An arginine on a helix of the target, a death domain-containing protein from Paraburkholderia, marks the site studied here, offering a positive charge beside a patch of hydrophobic side chains. The binder is a 119-residue nanobody, numbered sequentially along its chain rather than by an antibody scheme. All structures and binding outcomes are computed, not measured.

Target sequence: MVPHLSGRENEIEHINVMCLQLFDRWCEARSVVPLRHLLRGWPLMNSDPESLRRLGTALRDLRREHLHDSNDASFQKVCELSDCVEELLAPASLPAWATSGR

Starting design: QVQLQESGGGLVQAGGSLRLSCAASGYTFPVDHFAWYRQAPGKEREFVAAINVDGNTGYADSVKGRFTISRDNAKNTVYLQMNSLKPEDTAVYYCAAFIDEDDIFYLYWGQGTQVTVSS

That arginine, target R36, forms salt bridges with D100 and D103 in the starting binder's CDR3 loop. In the same loop, F105 lies against target V32, L35, R36 and L39, and F98 against target F23, C27 and L39. Binder framework residues Y37 and F47 also meet target F23, while H33 in CDR1 and N56 in CDR2 reach the target loop spanning W42 to M45.

## Candidate 1: D100Y and F105V

Together, D100Y and F105V are predicted to weaken binding greatly. Tyrosine cannot replace the salt bridge to target R36, and valine has less reach toward the hydrophobic patch than phenylalanine. Either could be responsible, and the variant has no reliable modelled pose. The starting sequence remains the working design.

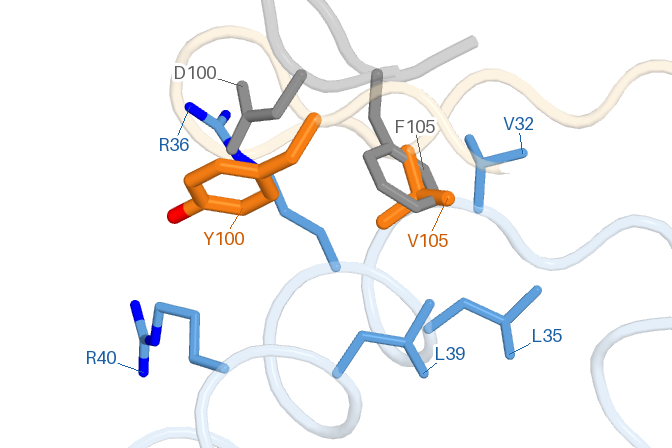
F105V and D100Y are overlaid on the earlier pose near target V32, L35, R36 and L39, with old side chains gray, new ones orange and target residues blue. Only one of the repeated predictions is pictured each time, with dashes for its possible hydrogen bonds; some don't hold up in repeat predictions, and the text doesn't count them.

## Candidate 2: H33L and F105L

For the H33L and F105L variant, predicted affinity falls sharply relative to the working design. Binder H33 hydrogen-bonds to the backbone of target L39 and W42, which a leucine side chain cannot do, while position 105 becomes smaller but stays hydrophobic. The new contacts are uncertain, and this pair alone cannot assign the loss to either mutation.

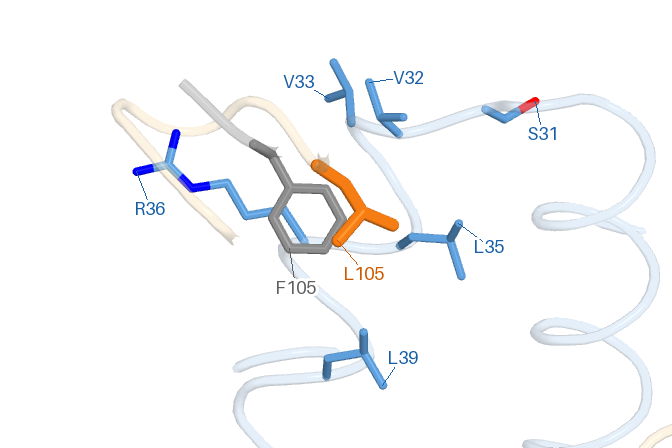
F105L is overlaid on the earlier pose near target V32, L35, R36 and L39.

## Candidate 3: F98Q and D103P

After F98Q and D103P, the binder is expected to hold the target far more loosely than the working design does. Glutamine puts a polar amide where a ring met target F23, C27 and L39. Proline removes a charge paired with target R36 and constrains a backbone that also bonds to it. Both are plausible costs, though no dependable pose confirms either.

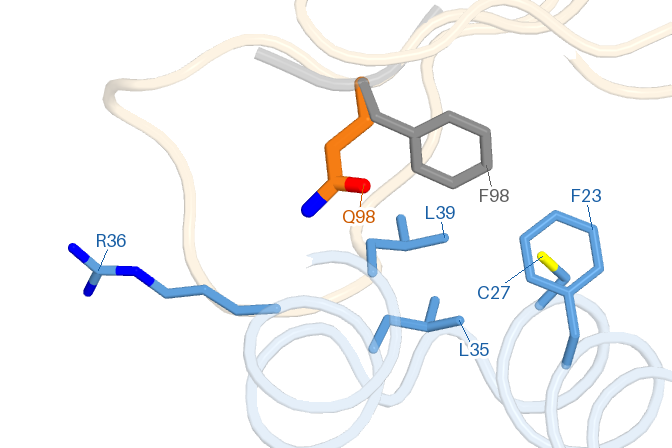
F98Q is overlaid on the earlier pose near target F23, C27 and L39.

## Candidate 4: F98I and F105M

With F98I and F105M, computed binding comes out weaker than for the working design. Both CDR3 positions remain hydrophobic, which suggests that shape matters too across the patch from target F23 to L39. The new packing is unresolved, as is each mutation's share.

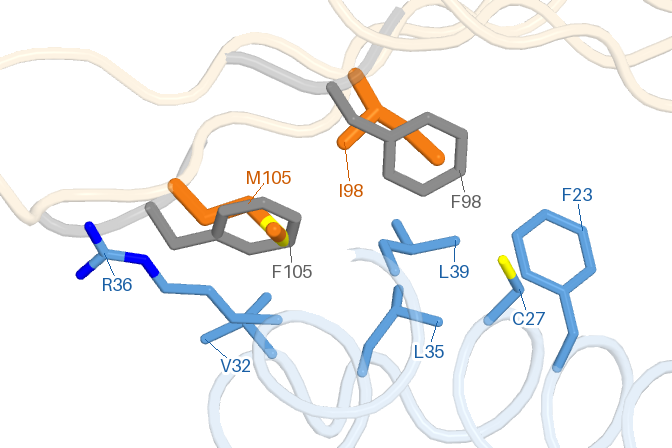
F105M and F98I are shown with target F23, C27, V32, L35, R36 and L39.

## Candidate 5: F105W

Modelled binding strength for the F105W variant is far lower than for the working design. The binder cannot be placed with confidence, but tryptophan's double ring is probably too bulky for the space among target V32, L35, R36 and L39.

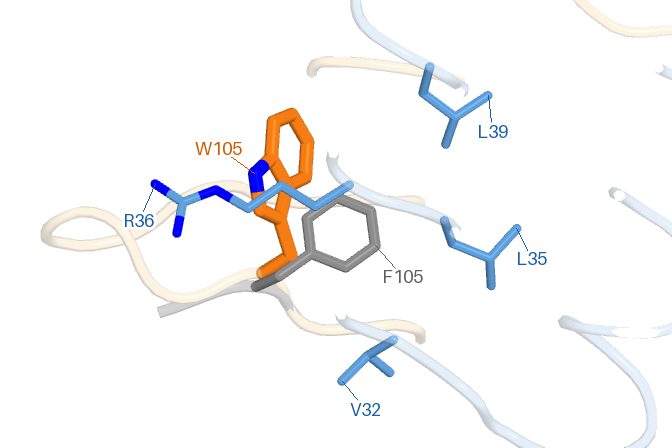
F105W is overlaid on the earlier pose near target V32, L35, R36 and L39.

## Candidate 6: N56A

N56A strengthens predicted binding to the target. This CDR2 position rests against target M45 both before and after the mutation. A small nonpolar methyl group may suit the methionine better than an amide, which must shed water to pack there. N56A enters the working design.

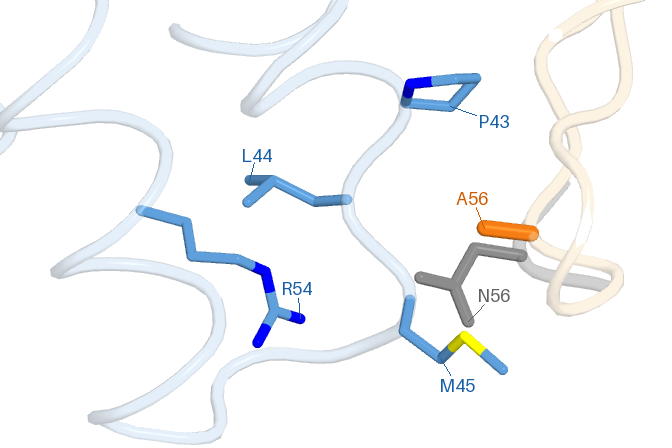
N56A is shown with target P43, L44, M45 and R54.

## Candidate 7: F105R

For the F105R variant, predicted affinity drops far below that of the working design. No reliable pose emerges. A positive charge here would likely be poorly accommodated by target V32, L35 and L39 and repelled by target R36.

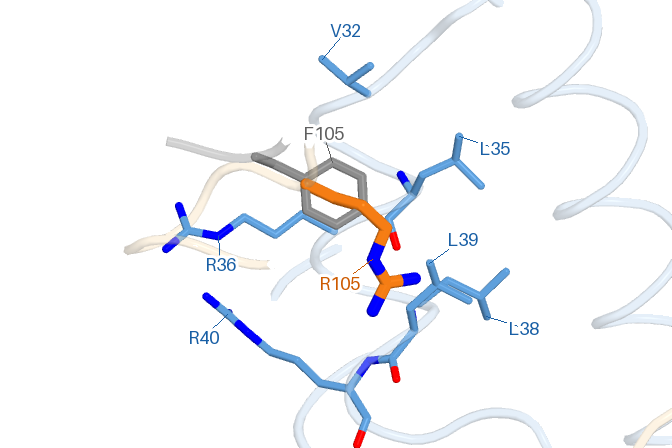
F105R is overlaid on the earlier pose near target V32, L35, R36 and L39.

## Candidate 8: D102F

After D102F, the modelled binder holds on about as tightly as the working design does. Neither aspartate nor phenylalanine makes a lasting target contact from this CDR3 position, so the added ring apparently finds nothing to settle against. The mutation is not kept.

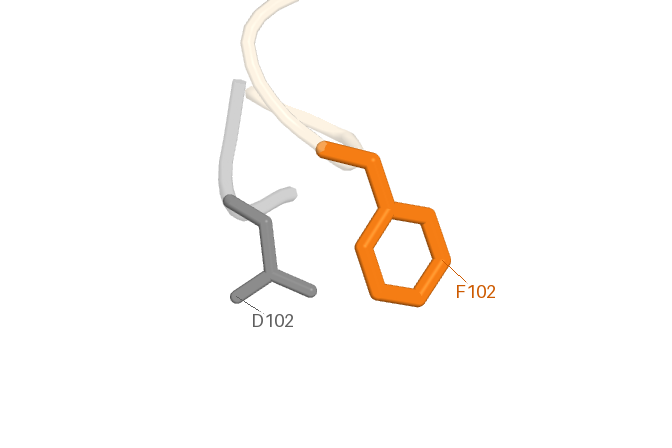
D102F is shown with no target residue close enough to draw.

## Candidate 9: Y59L

With Y59L, predicted binding comes out weaker than for the working design. Both side chains only graze target L20 from CDR2, so the contacts do not explain the loss. Y59 is retained.

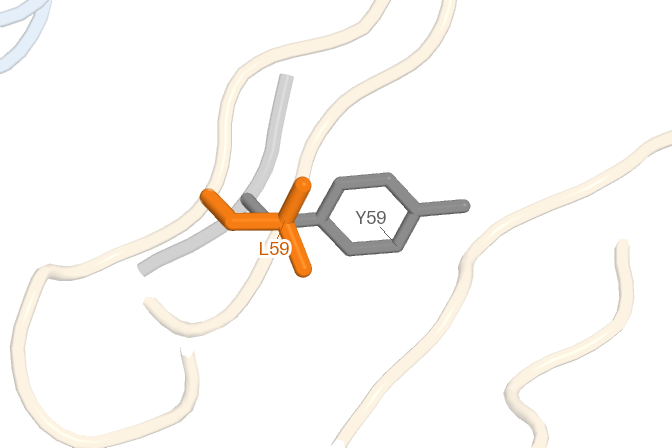
Y59L is shown without target residues, none being near enough to draw.

## Candidate 10: F105E

Computed binding strength for the F105E variant is far lower than for the working design. Glutamate could in principle pair with target R36, but no trustworthy pose supports this. Placing a charge among target V32, L35 and L39 probably costs more than such a pairing could return.

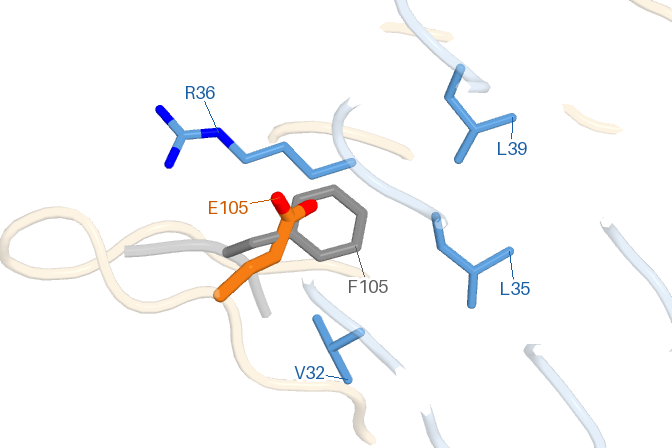
F105E is shown with target V32, L35, R36 and L39.

## Candidate 11: A56I

A56I is predicted to weaken binding. Alanine fits against target M45, whereas the placement of isoleucine is uncertain. Since alanine outperforms both asparagine and isoleucine, small size seems to matter more here than added hydrophobic surface, and A56 stays.

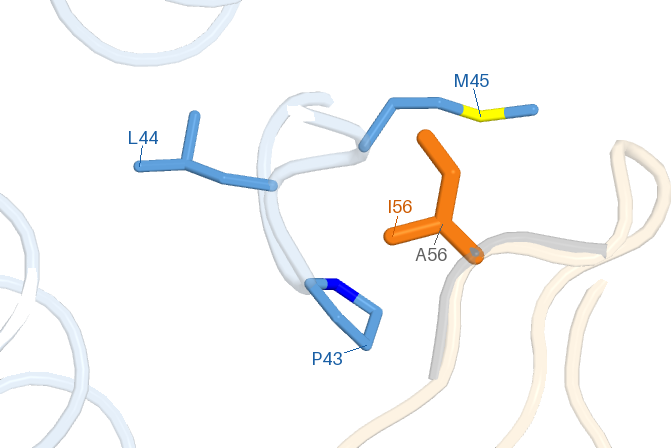
A56I is overlaid on the earlier pose near target P43, L44 and M45.

## Candidate 12: L107A

For the L107A variant, predicted affinity stays about level with the working design. The CDR3 leucine only brushes target R30 and V32, and alanine has no persistent contact. Binder D100 gains a salt bridge to target R40, but there is no clear net benefit, and the mutation is not kept.

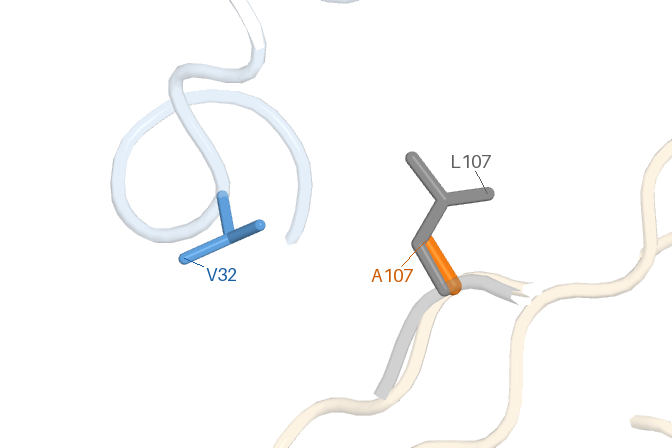
L107A is shown with target V32.

## Candidate 13: F105N

After F105N, the binder is predicted to hold on much more loosely than the working design does. Its contacts are unresolved, but a short polar side chain would cover target V32, L35 and L39 poorly. Even an uncharged polar group thus appears ill-suited to this position.

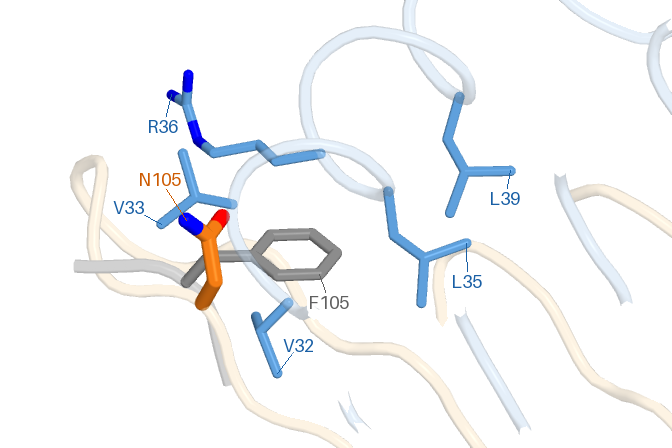
F105N is shown with target V32, L35, R36 and L39.

## Candidate 14: D54K

With D54K, computed binding comes out far weaker than for the working design. Binder D54 in CDR2 has only a glancing contact with target M45, and the variant has no dependable pose, so contacts do not account for the loss. Repulsion between lysine and the target's nearby R54 is one possibility.

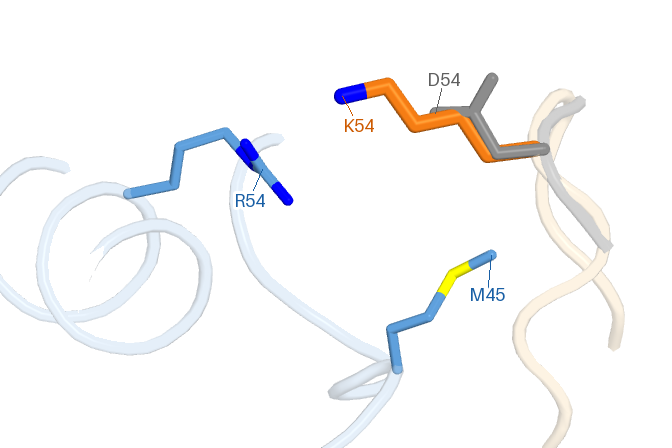
D54K is overlaid on the earlier pose near target M45 and R54.

## Candidate 15: T57V and F98R

Predicted binding strength for the T57V and F98R variant is far lower than for the working design. Binder T57 in CDR2 scarcely reaches target P43, whereas F98 sits against target F23, C27 and L39. A charge in that nonpolar patch is a plausible cause, but the pose is uncertain and the two effects cannot be separated.

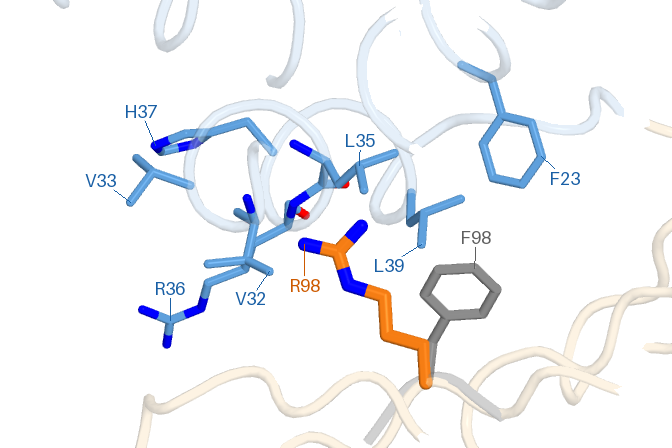
F98R is overlaid on the earlier pose near target F23, L35 and L39.

## Candidate 16: F105L

F105L on its own greatly strengthens predicted binding. Leucine keeps the contacts with target V32, L35, R36 and L39, and binder D103 now also packs against R36. The smaller hydrophobic side chain may let CDR3 seat more snugly on the helix. In hindsight, this points to H33L as the likely liability in candidate 2, although that variant also lacks N56A. F105L joins the working design.

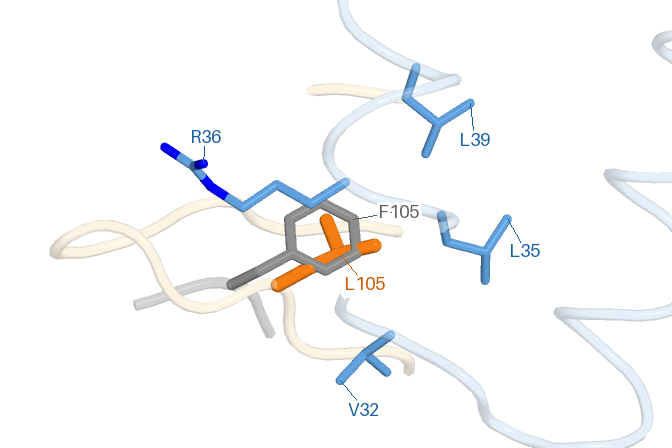
F105L is shown with target V32, L35, R36 and L39.

## Candidate 17: D100E

For the D100E variant, computed affinity stays roughly level with the working design. The longer glutamate preserves the packing and salt bridge with target R36 and also pairs with target R40. Its greater flexibility may offset that extra bridge. D100 is retained.

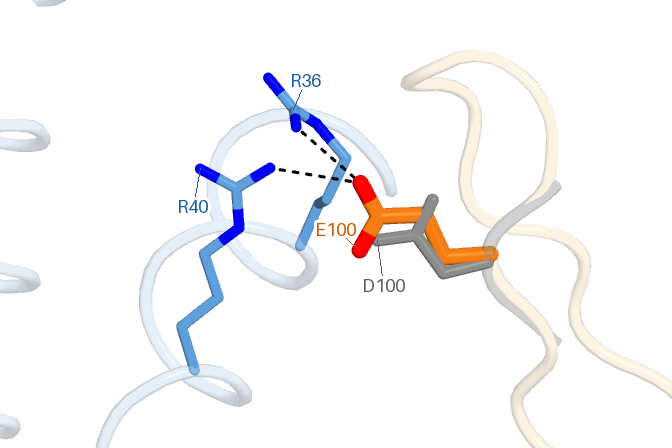
D100E is shown with target R36 and R40.

## Candidate 18: G58A and D102G

After G58A and D102G, the binder is expected to hold the target more tightly than the working design does. In CDR2, G58 only skims target P43, while alanine packs against both W42 and P43. In CDR3, position 102 goes from no stable contact to backbone hydrogen bonds with target R36 and R40, perhaps because glycine lets the loop turn more freely.

Binder D100 shifts its salt bridge from target R36 to R40, binder F47 loses contact with target W42, and binder K64 loses its salt bridge to target E13. Neither mutation can be credited alone, and both are carried forward.

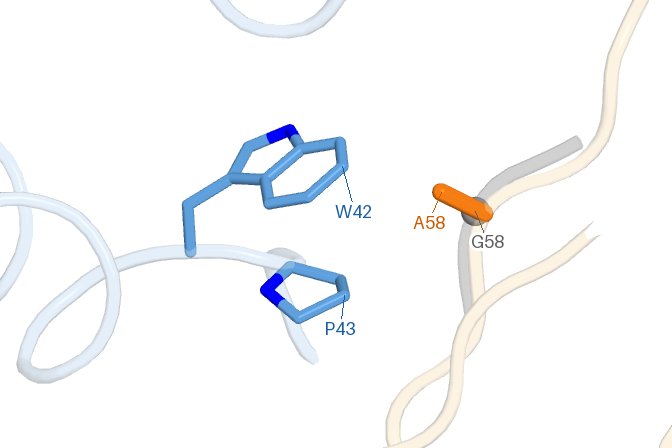
G58A is shown with target W42 and P43.

## The resulting design

The best design overall is candidate 18, which carries N56A, G58A, D102G and F105L. It is predicted to bind far more strongly than the starting design, and its interface is modelled with confidence.

Final sequence: QVQLQESGGGLVQAGGSLRLSCAASGYTFPVDHFAWYRQAPGKEREFVAAINVDGATAYADSVKGRFTISRDNAKNTVYLQMNSLKPEDTAVYYCAAFIDEGDILYLYWGQGTQVTVSS

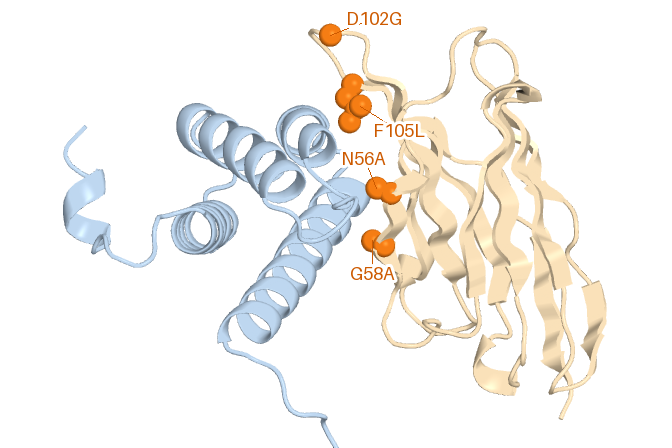
The whole final complex is shown with the target pale blue, the binder pale orange and the side chains that differ from the start as orange spheres.

## What the target wants from a binder

The predictions favor well-fitted hydrophobic side chains on the target's helical patch. Leucine is the best residue tried at binder position 105, against target V32, L35 and R36, while tryptophan and the polar or charged replacements fare much worse. Binder F98 covers target F23, C27 and L39 and appears worth keeping, although it is only ever replaced alongside another mutation. The framework extends this surface, with F47 on target L20 and F23, Y37 on F23 and D24, and R45 forming a salt bridge with D24.

Around that core, the favored design keeps binder H33 bonded to the target backbone and meets target R36 and R40 with an acidic side chain at 100 and a glycine backbone at 102. Against the target loop from W42 to M45, the predictions favor small nonpolar residues: alanine at binder position 56 and, in combination with D102G, at 58. They argue against added bulk at 56, lysine at 54 and leucine in place of Y59.